# Side-chain preferences of a minibinder against a sigma-70 factor

The starting design was a 92-residue minibinder modelled against a sigma-70 family RNA polymerase sigma factor, possibly a single domain of it. All structures and binding outcomes described here were computed, and none was measured.

Target sequence: MADPMTMSRLKAYRRNASAIEDIKAELSGKYVADSISVCTPPSYTPHSTRIDGFLPSGDTLSLLCEQARLEREQRSVEEFIKGIEDYQTRRMFVLKFIKGKTYLQIAMQVSGGRMSESGVRMKIQRYLQEK

Starting design: SMKEKEDFLKEVLAELGMTLSVEKLSEGIYRLFINFKGKVKEHEITMKNGILYMPEAVKEIKKIAEENGLDAKYLIIISYHIVLDMVAQLEQ

Folding the sequences together gives this model.
Amino acid sequence: MADPMTMSRLKAYRRNASAIEDIKAELSGKYVADSISVCTPPSYTPHSTRIDGFLPSGDTLSLLCEQARLEREQRSVEEFIKGIEDYQTRRMFVLKFIKGKTYLQIAMQVSGGRMSESGVRMKIQRYLQEK
Amino acid sequence: SMKEKEDFLKEVLAELGMTLSVEKLSEGIYRLFINFKGKVKEHEITMKNGILYMPEAVKEIKKIAEENGLDAKYLIIISYHIVLDMVAQLEQ
């Protein structure tokens, strides 16, 4: 069935988000707007190299597939966190893995300092062990 | 392989609710069917000198992407490559 959610997958969320943005930027540079704009009638086509922005290259298709794989993973992480029923626990996960806060920042923000940073870390780890 | 990547991208489109099919009408002229979540729209598309022209289909895909919070450029690029492959297969 679905693989279990792990600390490793959660920790990768922000890195994967950055990777997706990098892939989008690279695809933007590879896909010449002119090749998609050849959806308009051609007046004349000066040379076949304009097709390169529309031609399937292994690199282009690989980038499209990698973006799709990363986006599936991002959705899985987001759905896991959204499915956490306890509000305090869910907020800890959002702050840690989506927002990138430190455990100290989370402790202060969630409990006003009543919970230590190691207490936050332990609660997150224990929640993952139970699921 | 290029075939495996294209098949994967068709799967990705299907997960987003979109399936594409093409039929040949005459030499260099085809009909593209865009099925999005059960709503089917068709567009005439043309192929000349290896260049695929589908301006109304691109507008429709962009509209679908924008209405559904999807990346329009990404969806258009995937769709273009898939349709190009489908047209190429019809010419075999």

The binder's first helix lay along a target helix, with Met2, Lys5, Phe8, Leu9 and Val12 covering the target face from Leu61 to Arg72, and Glu11 and Glu15 forming salt bridges to that arginine. From the third helix, Tyr74, Ile77 and Ile78 gathered around target Leu64, while Tyr80 and His81 met Phe54 in a target loop.

Each variant carried one binder mutation made on the template, meaning the best design up to that point.

## 1. Phe8Val

Phe8, in the first helix, lay against target Cys65, Ala68, Arg69 and Arg72. Benchmarked against the template, the Phe8Val variant ranked far lower for predicted binding. It could not be placed reliably on the target. Valine was probably too short to cover the surface that the ring had spanned.

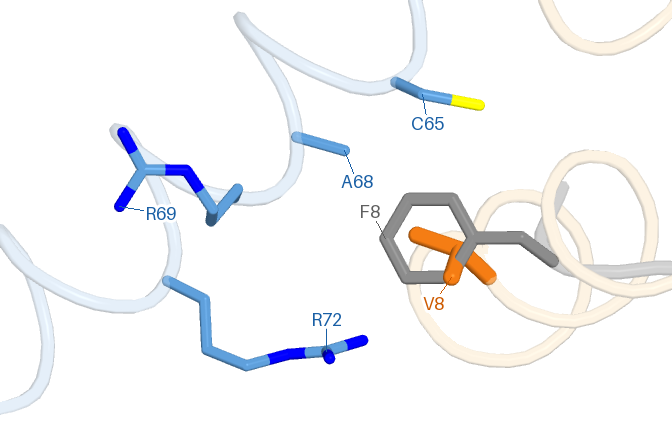
Phe8Val, with the old side chain in gray, the new one in orange, and target Cys65, Ala68, Arg69 and Arg72 in blue. Each close-up shows one of several predicted models, with close polar atoms joined by dashes; the description keeps to bonds found in a majority of the models.

## 2. Leu84Met

Leu84, in the third helix, only grazed target Phe54 and Pro56. Leu84Met was predicted to make little difference. Methionine found no consistent partner on the target, and the marginal contact it replaced had presumably contributed little.

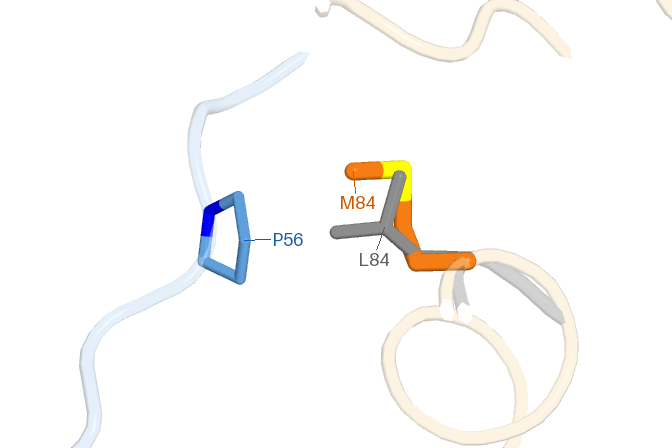
Leu84Met near target Pro56, with the old binder superimposed on the new pose.

## 3. Tyr80Gln

Tyr80, also in the third helix, rested against target Phe54. Put simply, Tyr80Gln was predicted to make the binder stick more tightly, and this variant became the template.

Glutamine still touched Phe54, but the binder shifted. Its Leu52 gained a backbone-to-backbone hydrogen bond and a packing contact with target Phe54, its Tyr53 reached target Gly53, and its Val58 left target Cys39. The slimmer side chain may have allowed the binder's fourth strand to settle against the target loop.

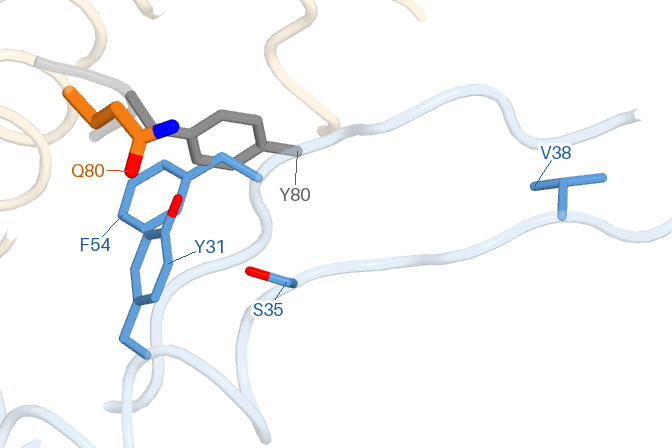
Tyr80Gln with target Tyr31, Ser35, Val38 and Phe54.

## 4. Phe8Gln

Phe8Gln put a polar amide in place of the ring that spanned target Cys65, Ala68, Arg69 and Arg72. With this mutation, affinity was expected to fall sharply. Glutamine reached only Cys65, and the binder also lost Glu11's salt bridge to target Arg72 and Val12's contact with target Ala68. The ring therefore seemed both to supply a broad nonpolar surface and to keep its neighbours seated.

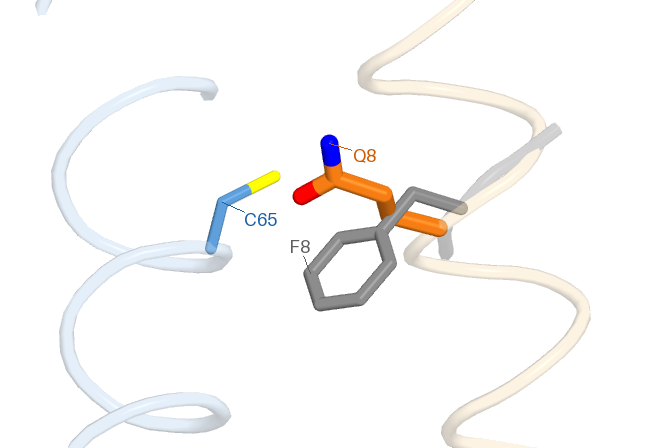
Phe8Gln beside target Cys65, with the old binder overlaid on the new pose.

## 5. Lys73Gln

Lys73, in the third helix, was hydrogen-bonded to target Ser28. Against the template, the Lys73Gln variant ranked about equally for computed binding. Glutamine touched Ser28 without the hydrogen bond, suggesting that neither this bond nor the positive charge mattered much.

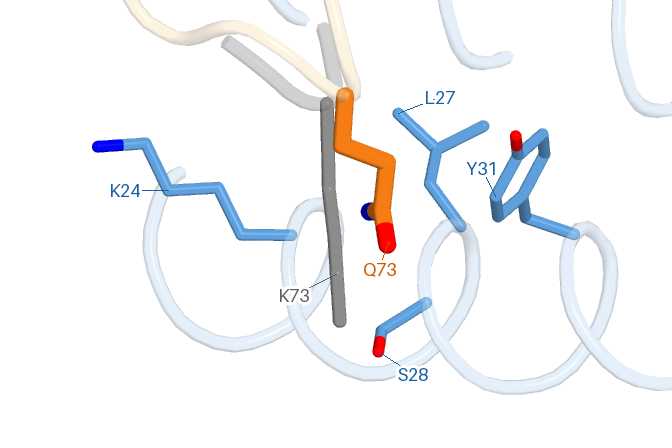
Lys73Gln with target Lys24, Leu27, Ser28 and Tyr31.

## 6. Leu9Gln

Leu9, in the first helix, sat against target Leu64 and Cys65. The prediction for Leu9Gln was a severe impairment. No dependable bound arrangement emerged, so new contacts could not be assigned. The site probably required a closely fitted nonpolar side chain, which glutamine could not supply.

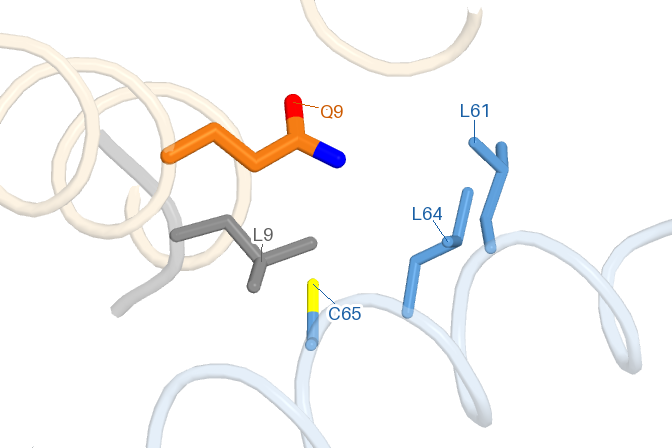
Leu9Gln with target Leu61, Leu64 and Cys65.

## 7. Leu84Ile

In the current template, Leu84 contacted target Pro56. In the model, Leu84Ile left the binder sticking much as before. Isoleucine touched target Phe54 as well as Pro56, but rearranging an aliphatic side chain of the same size apparently added little useful surface.

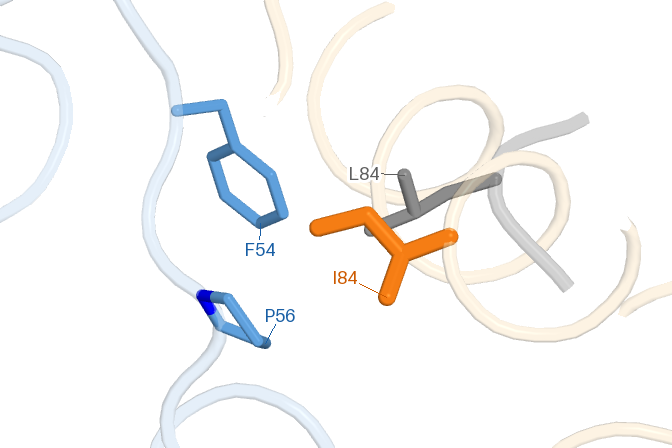
Leu84Ile beside target Phe54 and Pro56.

## 8. Ile76Trp

Ile76, in the third helix, had no persistent contact with the target. With Ile76Trp, affinity was expected to stay about level. Tryptophan reached target Tyr31, to which binder His81 also gained a hydrogen bond, while binder Leu52 lost its packing against target Phe54. These gains and the loss may have cancelled.

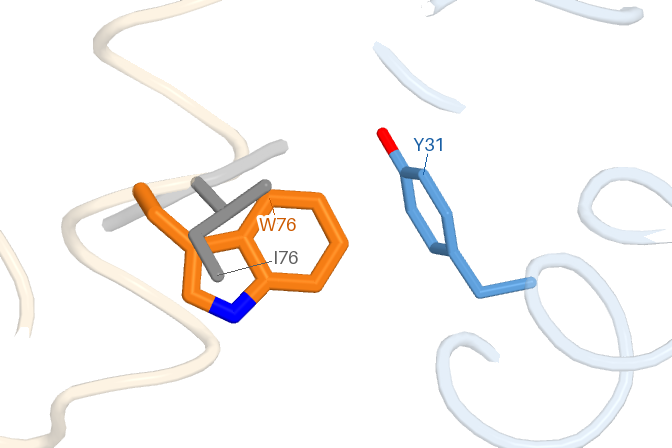
Ile76Trp beside target Tyr31.

## 9. Ile51Met

The binder's Ile51, in the fourth strand, lay against target Gly53 and Leu55. Compared with the template, the Ile51Met variant ranked much the same for predicted binding. Methionine kept only the Gly53 contact, which suggested that touching Leu55 was dispensable.

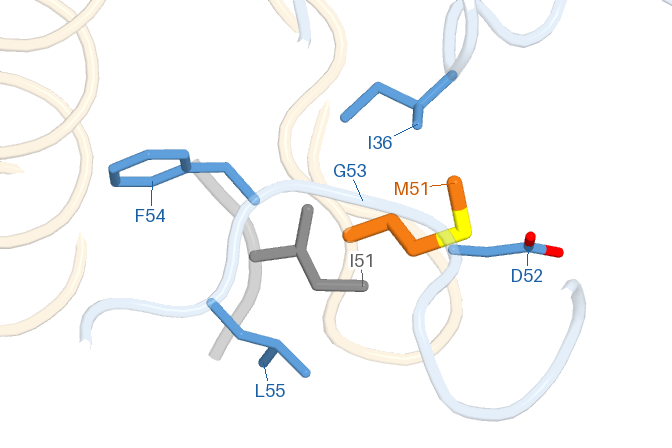
Binder Ile51Met with target Ile36, Asp52, Gly53, Phe54 and Leu55.

## 10. Tyr53Asn

Tyr53, on the same binder strand, covered the target's Ile51, Asp52 and Gly53. The computed effect of Tyr53Asn was roughly neutral.

The pose nevertheless moved, leaving asparagine just brushing target Asp34 and Ser35. Binder Ile51 left target Gly53, and binder Leu52 lost both its backbone hydrogen bond and its packing with target Phe54, while binder Leu84 gained target Val38. The alternative placement apparently served about as well, although the contacts did not show why.

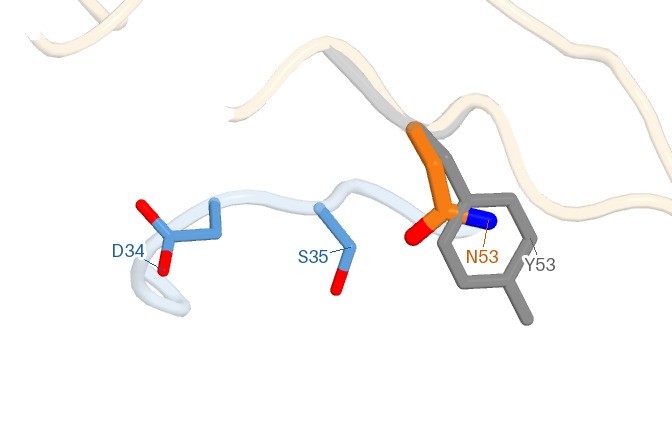
Tyr53Asn near target Asp34 and Ser35, with the old binder superimposed on the new pose.

## 11. Leu9Met

Leu9Met substituted an unbranched nonpolar side chain for the leucine that met target Leu64 and Cys65. In short, the binder was predicted to stick far less tightly. Its position on the target became uncertain. Taken with Leu9Gln, this implied that hydrophobicity alone was insufficient and that leucine's compact, branched shape mattered.

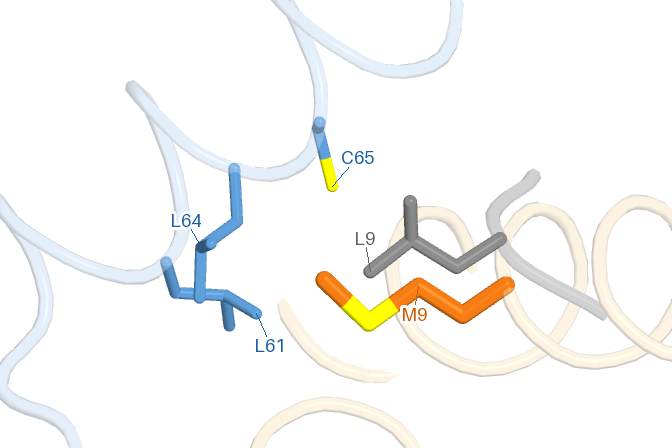
Leu9Met with target Leu61, Leu64 and Cys65.

## 12. Tyr53Lys

Tyr53Lys introduced a positive charge where the ring had met the target's Ile51, Asp52 and Gly53. After this mutation, affinity was expected to remain about the same. Lysine touched only Asp52, without an evident salt bridge, and binder Leu52 lost its packing against target Phe54. As with asparagine, the aromatic ring appeared unnecessary here.

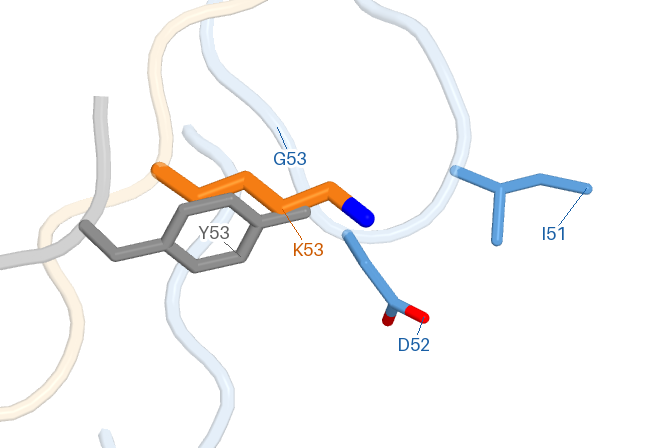
Tyr53Lys with target Ile51, Asp52 and Gly53.

## 13. Ile78Ser

Ile78 was among the third-helix residues surrounding target Leu64. Set against the template, the Ile78Ser variant ranked higher for predicted binding, and the mutation was carried forward with Tyr80Gln.

Serine made only faint contact with Leu64. Binder His81 gained a contact with target Ser57, while binder Glu15 lost a salt bridge to target Arg75. These changes did not readily explain the improvement, though removing bulk may have let the helix sit more comfortably.

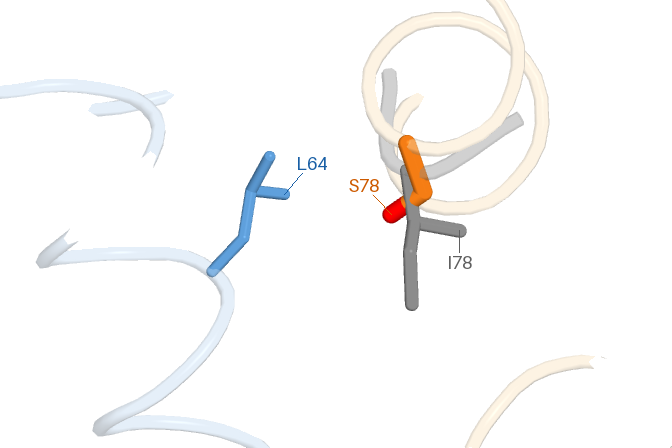
Ile78Ser beside target Leu64.

## 14. Leu84Tyr

Leu84 now rested on both Phe54 and Pro56 of the target loop. Leu84Tyr was a predicted improvement, and it joined the template.

Tyrosine kept both partners. Binder His81 exchanged its packing against target Ser57 for a hydrogen bond to that residue's backbone, and binder Met2 gained contact with target Leu61. Aromatic rings often pair well with phenylalanine and proline, which could explain why tyrosine helped where methionine and isoleucine had not, although those were tested on earlier templates.

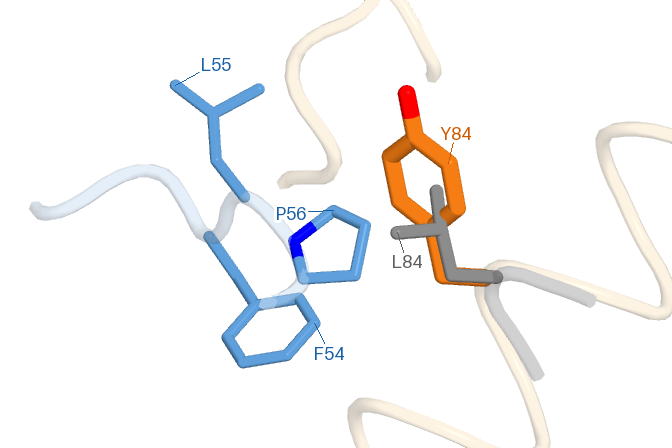
Leu84Tyr with target Phe54, Leu55 and Pro56.

## 15. Tyr74Phe

Tyr74, in the third helix, touched target Leu64 and Gln67 and was hydrogen-bonded to the Leu64 backbone. Tyr74Phe, which removed the hydroxyl, was predicted to leave the binder holding about as tightly as before.

Phenylalanine lost the hydrogen bond but kept both contacts and added target Ala68. Binder Asp71 gained a salt bridge to target Lys24 and a hydrogen bond to target Gln67, yet also approached the like-charged target Glu71, and binder Lys73 left target Tyr31. Favorable and unfavorable changes plausibly balanced.

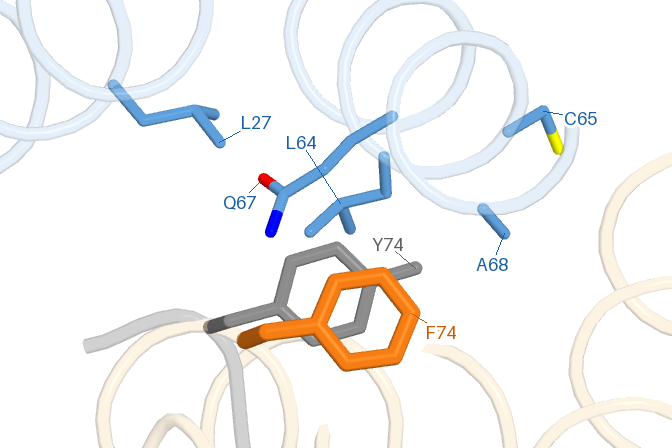
Tyr74Phe with target Leu27, Leu64, Cys65, Gln67 and Ala68.

## 16. Lys73Tyr

In this template, Lys73 lay across target Ser28 and Tyr31. With Lys73Tyr, affinity was expected to change little. Tyrosine met the same residues. Together with Lys73Gln, this pointed to a position tolerant of charged, polar and aromatic side chains.

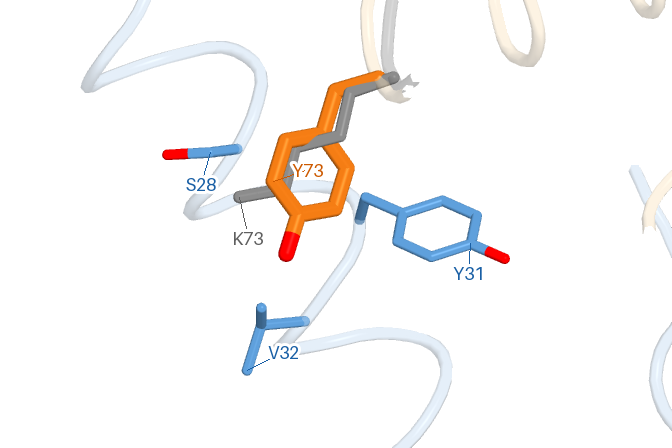
Lys73Tyr with target Ser28, Tyr31 and Val32.

## 17. Leu9Ile

Leu9 here contacted target Leu61, Leu64 and Cys65. Benchmarked against the template, the Leu9Ile variant ranked about equally for modelled binding. Isoleucine retained Leu64 and Cys65, though both it and binder Glu6 lost touch with target Leu61. Unlike glutamine and methionine, it was both branched and nonpolar, which probably preserved the essential fit.

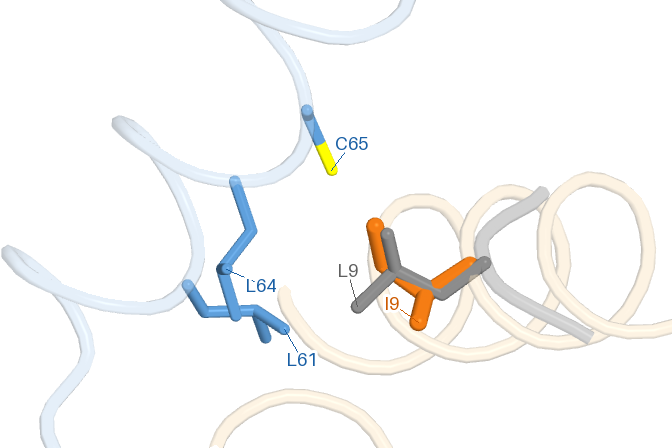
Leu9Ile with target Leu61, Leu64 and Cys65.

## 18. Lys5Ile

Lys5, in the first helix, ran alongside target Leu61 and Cys65 and donated a hydrogen bond to target Ser62. Lys5Ile was a predicted impairment. Isoleucine preserved the nonpolar contacts but could not make the hydrogen bond. Lysine's pairing of a long hydrocarbon stem with a polar tip likely suited this mixed surface better.

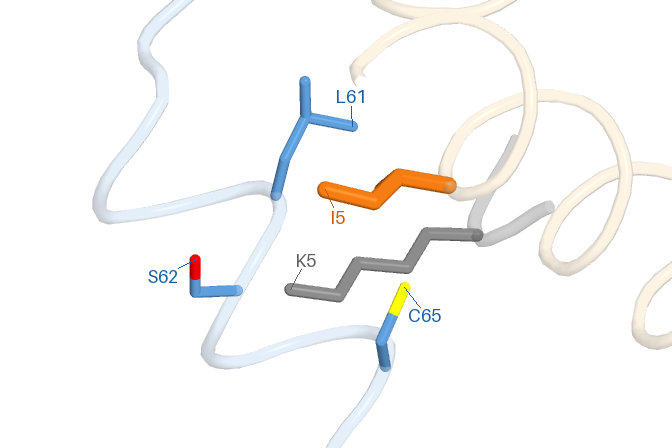
Lys5Ile with target Leu61, Ser62 and Cys65.

## 19. Ile51Ala

Ile51Ala shortened the binder side chain that met target Gly53 and Leu55. Put simply, the binder was predicted to stick much as before. Alanine kept only the Gly53 contact, as methionine had, so side-chain size seemed to matter little here.

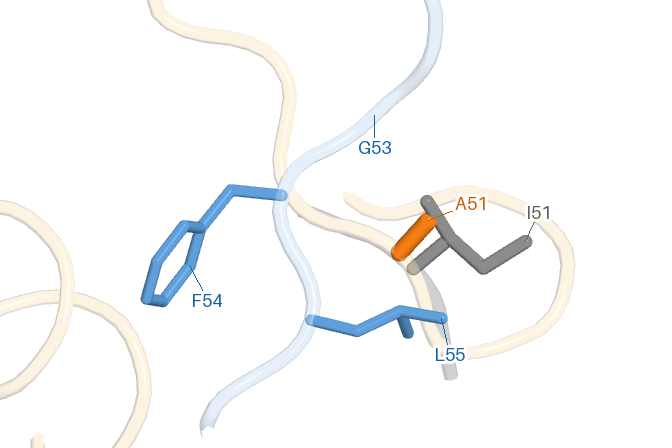
Binder Ile51Ala with target Gly53, Phe54 and Leu55.

## The resulting design and the target's preferences

The best design was Tyr80Gln + Ile78Ser + Leu84Tyr. It ranked far above the starting design for predicted binding, and its interface was modelled with confidence.

Final design: SMKEKEDFLKEVLAELGMTLSVEKLSEGIYRLFINFKGKVKEHEITMKNGILYMPEAVKEIKKIAEENGLDAKYLIISSQHIVYDMVAQLEQ

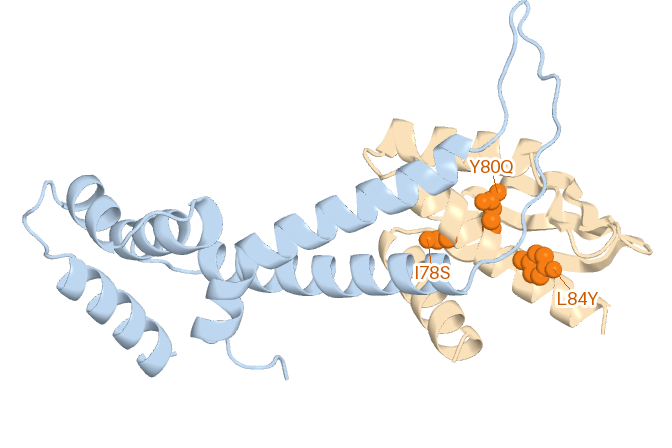
The whole final complex, with the target in pale blue, the binder in pale orange, and the side chains changed by Tyr80Gln + Ile78Ser + Leu84Tyr as orange spheres.

The predictions favored a binder anchored by its first helix on the target face from Leu61 to Arg72. This called for a broad aromatic ring at binder position 8, branched leucine or isoleucine at position 9, and a long hydrogen-bond donor such as lysine at position 5. Substitutions to avoid were valine or glutamine at 8, glutamine or methionine at 9 and, less severely, isoleucine at 5. Binder Glu11 and Glu15 complemented target Arg72, but neither was mutated.

In the third helix, the predictions favored a small serine over isoleucine at position 78 beside target Leu64, glutamine over tyrosine at 80 beside target Phe54, and an aromatic tyrosine at 84 against target Phe54 and Pro56. Either tyrosine or phenylalanine served at position 74. The fourth strand met the target loop partly through the backbone of binder Leu52, although one variant lost that bond without a predicted penalty. Binder positions 51, 53, 73 and 76 accepted every substitution tried, with no clear gain in predicted binding.